Mutating a nanobody against endoribonuclease YoeB

The target was endoribonuclease YoeB from Pleurocapsales: MSRAVVFDRQFRDDLRWWFRKDKKISDRILNLVEATIADPFTGIGKPEHLKYFPGSRWSRRINQEHRLVYQVSDHKIVFLQCRYHY

The starting nanobody, numbered sequentially along its chain, was: QVQLQESGGGLVQAGGSLRLTCALSERTYGILTLGWFRQPPGKEREFVASLITRLGITHYTDSVKGRFTISRDNAENTLYLQMNSLKTEDTAVYYCAAAIVFPDTDEGEYDYWGQGTQVTVSS

The two are predicted to dock like this:
Amino acid sequence: MSRAVVFDRQFRDDLRWWFRKDKKISDRILNLVEATIADPFTGIGKPEHLKYFPGSRWSRRINQEHRLVYQVSDHKIVFLQCRYHY
Amino acid sequence: QVQLQESGGGLVQAGGSLRLTCALSERTYGILTLGWFRQPPGKEREFVASLITRLGITHYTDSVKGRFTISRDNAENTLYLQMNSLKTEDTAVYYCAAAIVFPDTDEGEYDYWGQGTQVTVSS
């Protein structure tokens, strides 16, 4: 039984921006999304738990400047953003 | 660019079935979501179903769950909506749509639209 998948508005805006700007990065993000759905805690992009944020928030590396950020619960994965890194 | 054309609409008795087909003229890079919307008489267009093609994830509005199935044929650039156990409230013009991202149920996030096909369910 797999988790439900939700794409937050910021994630959808970020992804639309990437499709207009850089096809290679867009493809990378889609690969990371697929990997996250298969196993949110291991795999490509060096998944990292972001301990300073509430809940089970995680990131994977898109490249040096950008991260895929998502939140994981027992029942769902919420993709939050795929642009920037702070 | 991408042109979408629906077919398969018509008149059907309640309890019956129809399969809608949406032919896409070509596959544009970045089309990630295919969907069906409908506009009942005198009402605004509303979400019916979507398929995130790369991920195989489907979503359905509550009123059609268990009765309607969205699917596609990758090789033929064709989207389907199998509609079973039809009810009079399913009467509407049905539209297929395509998006370059992962839209919510918001029709404003879909980039390409078909012309619509009428489905009429009689009691």
């Amino acid at each position: 039984m797999s988790r439900a998948v939700v794409f937050d508005r910021q994630f959808r805006d970020d992804l639309r921006w990437w499709f207009r700007k850089d096809k290679k990065i867009s493809d990378r993000i889609l690969n990371l999304v697929e990997a996250t759905i298969a196993d949110p805690f291991t795999g490509i992009g060096k998944p990292e738990h972001l301990k300073y944020f509430p809940g089970s928030r995680w990131s994977r590396r898109i490249n040096q400047e950008h991260r895929l950020v998502y939140q994981v619960s027992d029942h769902k994965i919420v993709f939050l953003q795929c642009r920037y890194h702070y | 660019q991408v042109q979408l054309q629906e077919s398969g609409g018509g008149l059907v008795q309640a309890g019956g079935s129809l399969r809608l087909t949406c032919a896409l003229s070509e596959r544009t890079y970045g089309i990630l979501t295919l969907g069906w919307f409908r506009q009942p008489p005198g009402k605004e267009r509303e979400f019916v179903a979507s398929l995130i093609t790369r991920l195989g994830i489907t979503h359905y509005t509550d009123s059609v769950k268990g009765r309607f199935t969205i699917s596609r044929d990758n090789a033929e650039n064709t989207l389907y909506l199998q509609m079973n156990s039809l009810k009079t409230e399913d009467t509407a013009v049905y539209y297929c749509a395509a998006a370059i991202v992962f839209p919510d149920t918001d029709e404003g996030e879909y980039d390409y639209w078909g012309q619509g096909t009428q489905v009429t369910v009689s009691s």

All structures and effects on binding described here came from computational prediction, not from laboratory measurement.

Trial 1. L32V+I57P was evaluated for its effect on binding, and the prediction was unfavorable. In the parent, CDR1 residue L32 lay against target F19 and L30, and CDR2 residue I57 against target V5. The variant could not be placed with confidence. Valine shortens the hydrophobic reach and proline constrains the backbone, so either could have been responsible.

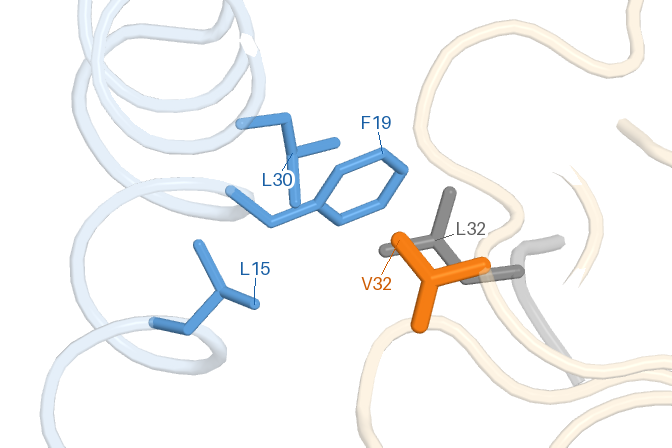
L32V near target L15, F19 and L30, with the old side chain in gray, the new one in orange and target residues in blue. In every panel, a dashed line is a polar contact in that particular model; the discussion ignores those that don't recur across predictions.

Trial 2. For I100W, the computed verdict was inconsequential, and the parent was retained. In CDR3, the isoleucine had rested on target R16, whereas the tryptophan rested on target F19. Binder Y29 lost its own contact with F19, so the larger ring appeared to trade contacts rather than add them.

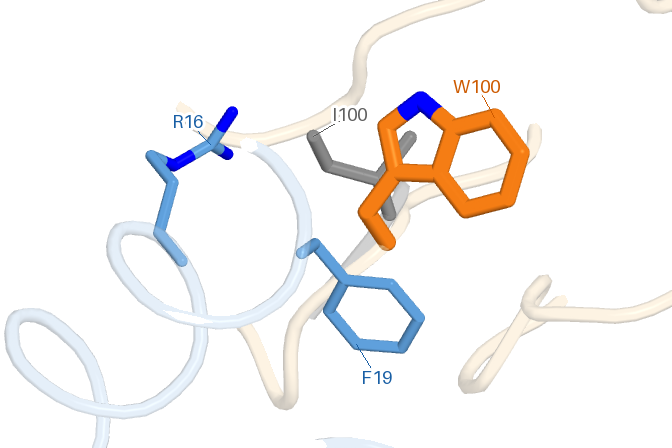
I100W with target R16 and F19.

Trial 3. The E109Q variant was predicted to bind much like the parent and was not kept. CDR3 residue E109 had formed salt bridges with target R9 and R12 and a backbone hydrogen bond to R16. The glutamine made just a hydrogen bond to R12, suggesting that a neutral polar group could stand in for the charge here.

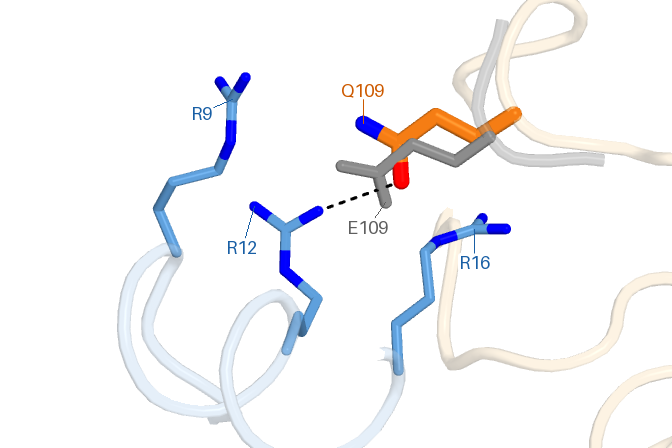
E109Q with target R9, R12 and R16.

Trial 4. Introducing G30R+D104E left predicted binding about the same, so the parent stood. In CDR1, R30 packed against target F19, which the glycine had only grazed. In CDR3, position 104 swapped a faint contact with target R12 for one with V5. Binder Y29 lost F19, binder R54 stopped packing against target E34, and binder E109 came near the like-charged target D13, which may have offset any gain.

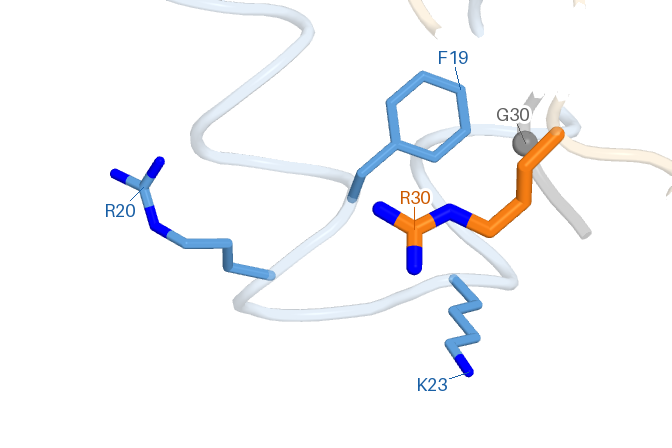
G30R with target F19, R20 and K23.

Trial 5. L55Q was judged likely to be detrimental to binding and was dropped. CDR2 residue L55 had leaned on target E34 and I37, and the variant had no reliable pose. A polar amide may be a poor neighbor for I37, whose side chain offers no hydrogen-bonding partner.

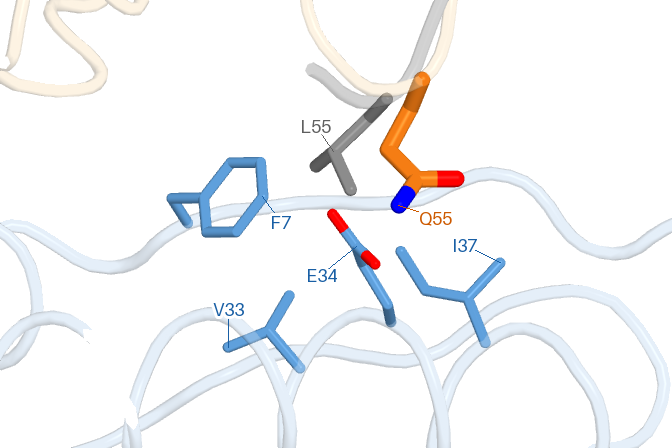
L55Q with target F7, V33, E34 and I37.

Trial 6. V101G was evaluated next, and the prediction was strongly favorable, making it the new parent. The CDR3 valine had contacted target L15 and R16, while the glycine only brushed L15. Neighboring binder I100 gained a backbone hydrogen bond to R16, although binder E109 lost its salt bridge with target R9. Removing a branched side chain plausibly let the loop settle more comfortably against the helix.

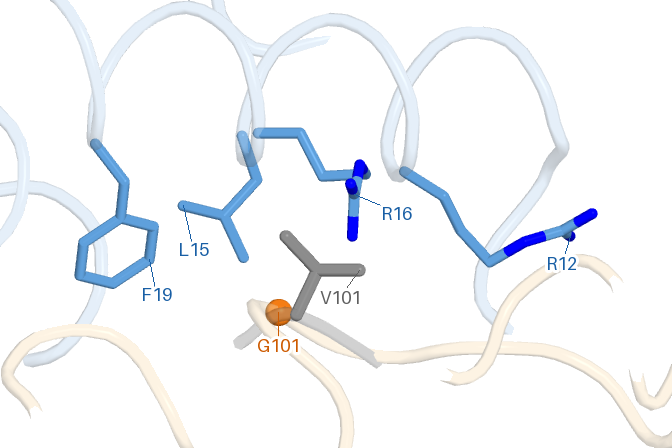
V101G with target R12, L15, R16 and F19.

Trial 7. For F102G, the computed verdict was severely detrimental, and it was discarded. The CDR3 phenylalanine had covered target F7, F11, L15 and L30, whereas glycine scarcely reached R12. Binder Y29 lost its contacts with target F19 and D27, and binder I100 lost its hydrogen bond to R16. Binder P103 picked up target F7, and salt bridges formed from binder R54 and E109 to target D27 and R9, respectively. In this parent, those gains apparently could not make up for vacating the hydrophobic patch.

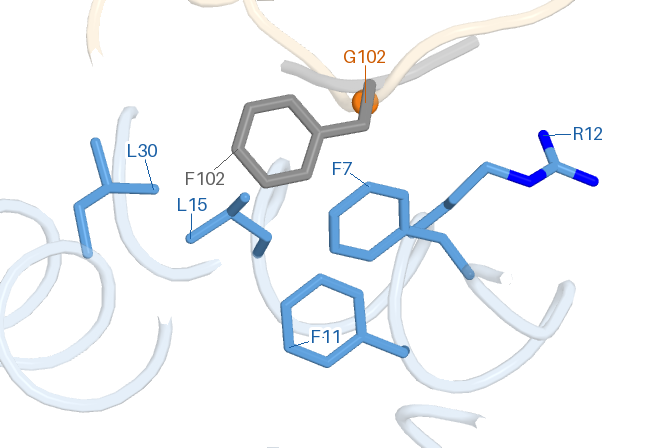
F102G with target F7, F11, R12, L15 and L30.

Trial 8. The P103A variant was a stronger predicted binder than the parent and replaced it. Both proline and alanine made only glancing contact with target R12. The gains came elsewhere: binder L55 and I57 now reached target F7, and binder F102 packed against R12. Releasing the proline's backbone constraint may have let CDR3 and CDR2 seat more snugly.

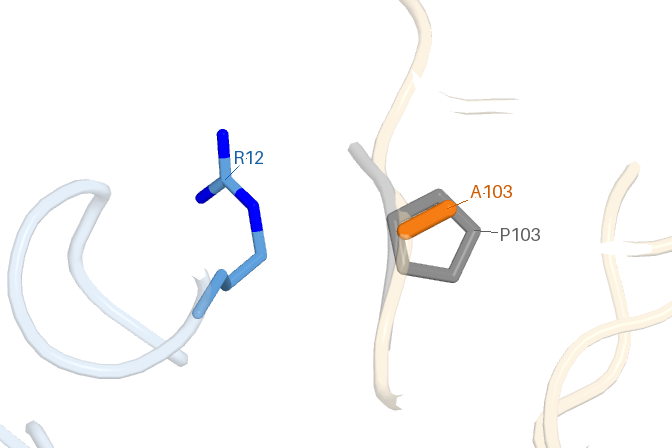
P103A with target R12.

Trial 9. Introducing A103D+D104S sharply lowered predicted binding, and the parent was kept. By now binder D104 packed against target R12 and formed a salt bridge with it. The serine made no lasting contact, and the new aspartate at 103 hardly met R12, so shifting the charge by one position did not restore the pair. Binder I57 also lost target F7, and binder F102 lost R12. The mutations' separate effects remained unknown.

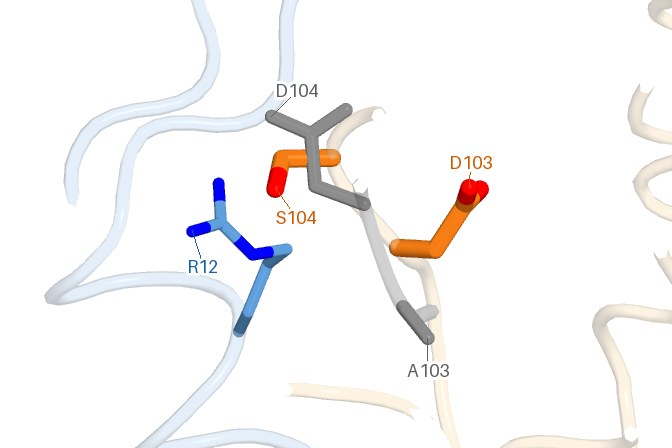
A103D+D104S with target R12.

Trial 10. Y29W+R54Y came out as probably neutral for binding and was not adopted. In CDR1, W29 kept the tyrosine's packing against target F19 and K23 and added S26, but lost hydrogen bonds to D27 and the K23 backbone. In CDR2, Y54 still lay against target L30 and hydrogen-bonded to its backbone, but gave up the arginine's hydrogen bond to N31 and its packing and salt bridge with E34. The new contacts seemed to balance the old.

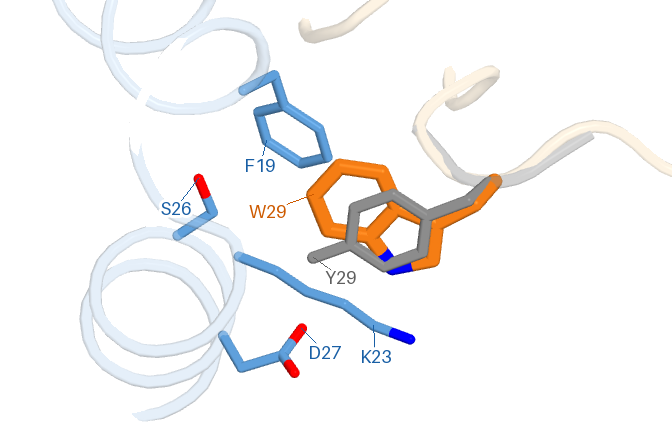
Y29W with target F19, K23, S26 and D27.

Trial 11. I100P+D104Q was assessed, and the predicted effect was strongly unfavorable, so it was set aside. Binder position 100 moved from target F19 to R16. Binder Q104 still lay against target R12 but could not form a salt bridge. The missing charge echoed trial 9, although a proline stiffening CDR3 could equally have contributed.

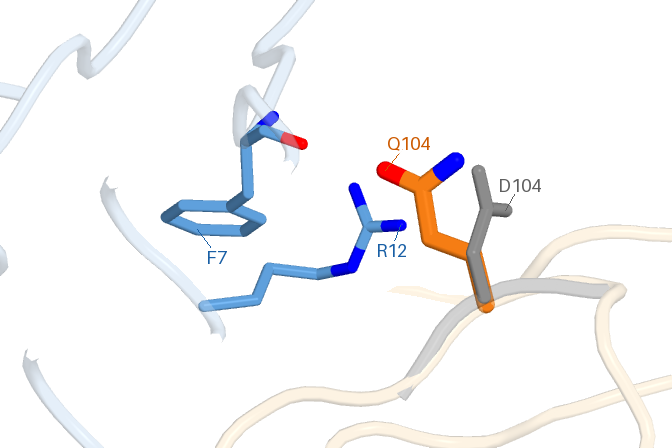
D104Q with target F7 and R12.

Trial 12. For I57K+F102L, the modelled verdict was highly detrimental, and the parent stayed. Binder I57 had covered target V5 and F7, whereas the lysine barely reached V5. Binder L102 retained target F7, F11, R12 and L15 but fell short of L30. Binder I100 gained target R16, while binder D104 lost both its packing and its salt bridge with R12. A charge beside a nonpolar strand and thinner coverage of the patch were both plausible causes.

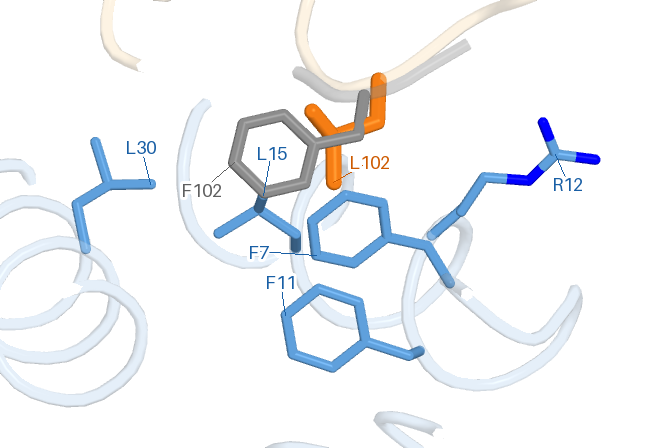
F102L with target F7, F11, R12, L15 and L30.

Trial 13. The L55A+F102G variant was predicted to bind more strongly than the parent and was carried forward. Binder A55 kept target I37 but released F7 and E34, and binder G102 only skimmed F7 and R12. The pose shifted. Binder L32 gained target F7 and now covered F7, F11, L15 and L30, the patch F102 had occupied. Framework V2 met target F19 and CDR1 residue E26 formed a salt bridge with target K23, while binder Y29 lost F19, K23 and D27. Unlike in trial 7, F102G came with both L55A and P103A, and together they may have allowed this new fit. No single mutation could be credited.

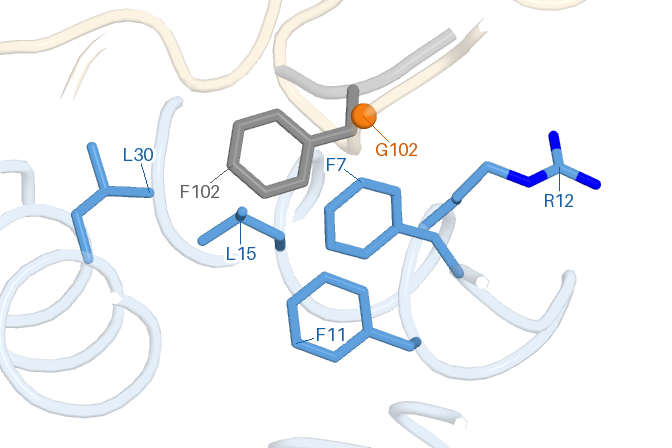
F102G with target F7, F11, R12, L15 and L30.

Trial 14. Introducing L32Y greatly reduced predicted binding, and it was rejected. Binder L32 had sat among target F7, F11, L15 and L30, and the tyrosine variant yielded no dependable pose. A larger, rigid ring with a polar hydroxyl probably did not fit this nonpolar site.

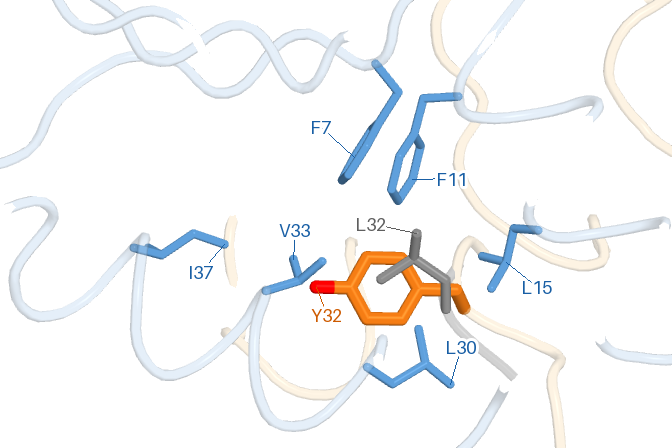
L32Y with target F7, F11, L15, L30, V33 and I37.

Trial 15. I52Y was expected to be very harmful to binding and was not retained. CDR2 residue I52 had rested on V5 and F7 of the target's strand. With tyrosine, the arrangement of the complex became uncertain, perhaps because the space suited only a more compact side chain.

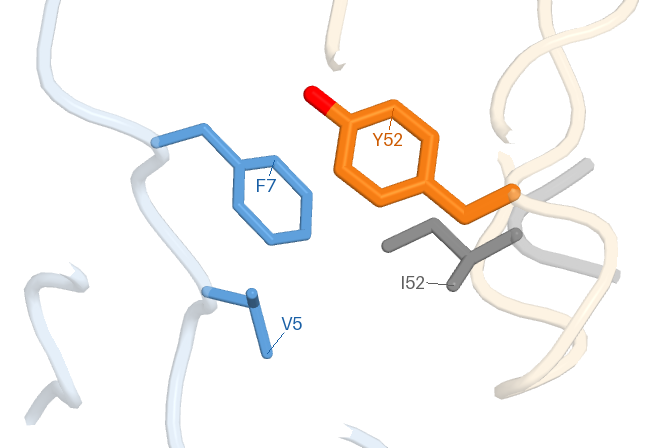
I52Y with target V5 and F7.

Trial 16. I100Y+D111S was evaluated, and the computed call was strongly unfavorable, leaving the parent in place. Binder I100 had contacted target R16 and F19, and CDR3 residue D111 had packed against R16 and formed a salt bridge with it. No trustworthy pose emerged. Tryptophan had been tolerated at 100 in trial 2, which made the lost charge a suspect, but that was before the pose shifted and neither mutation was tried alone.

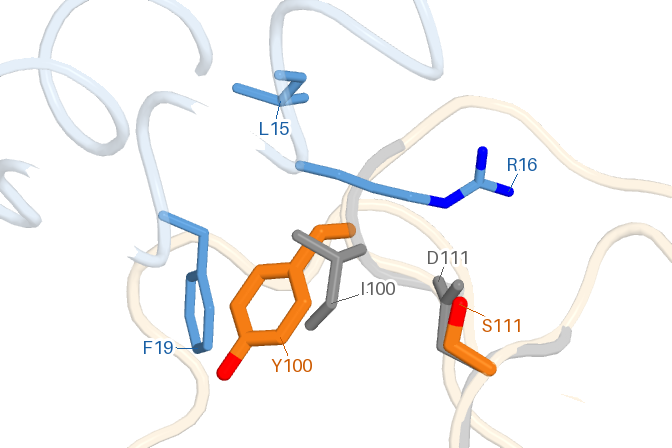
I100Y+D111S laid onto the parent's pose, with target L15, R16 and F19.

Trial 17. For G102S, the predicted verdict was severely detrimental, and the parent was kept. Binder G102 had only lightly touched target F7 and R12, yet the serine variant could not be confidently positioned. Those contacts did not explain the result. The shifted pose may have required glycine's small size or backbone freedom.

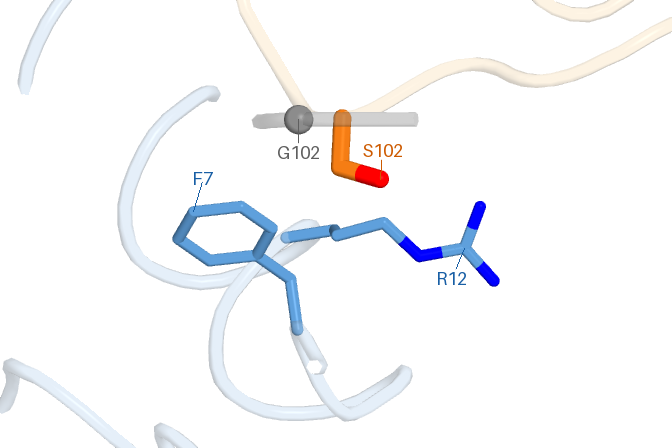
G102S with target F7 and R12.

The best design was the one from trial 13, carrying L55A+V101G+F102G+P103A. Its modelled interface was confident, and its predicted binding was far better than that of the starting nanobody.

Its sequence was: QVQLQESGGGLVQAGGSLRLTCALSERTYGILTLGWFRQPPGKEREFVASLITRAGITHYTDSVKGRFTISRDNAENTLYLQMNSLKTEDTAVYYCAAAIGGADTDEGEYDYWGQGTQVTVSS

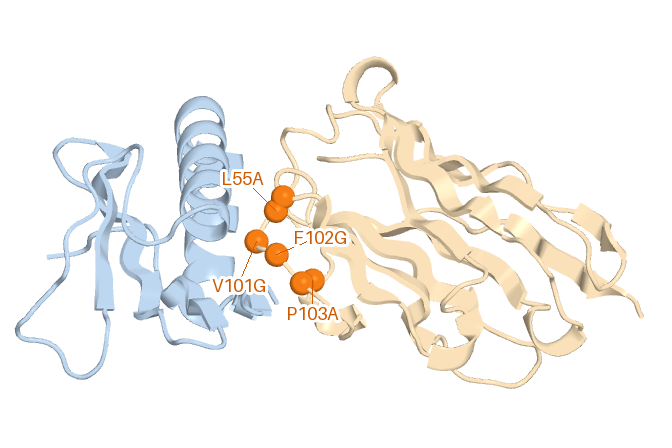
The final complex, with the target in pale blue, the binder in pale orange and side chains that differ from the start as orange spheres.

Against this target, the predictions favored hydrophobic cover for the patch formed by F7, F11, L15 and L30, supplied in the end by leucine at binder position 32. Nonpolar side chains surrounded it: binder I52 on target V5 and F7, binder A55 on target I37, and binder V2 and I100 on target F19.

Complementary charges lined the edges. Binder E109 and D111 paired with target R12 and R16, binder E26 with target K23, and binder R54 with target D27. Not every charge appeared essential, since replacements at 109 and 54 were tolerated in earlier parents.

The predictions also favored small residues in CDR3, with glycine at 101, alanine at 103 and glycine at 102, the last only in the shifted pose where L32 filled the patch. They argued against tyrosine at 32 or 52, glutamine at 55 and serine at 102. More tentatively, because these mutations came in pairs, they discouraged proline at 57 or 100, lysine at 57, and removing an acidic side chain at 104 or 111 while it paired with a target arginine.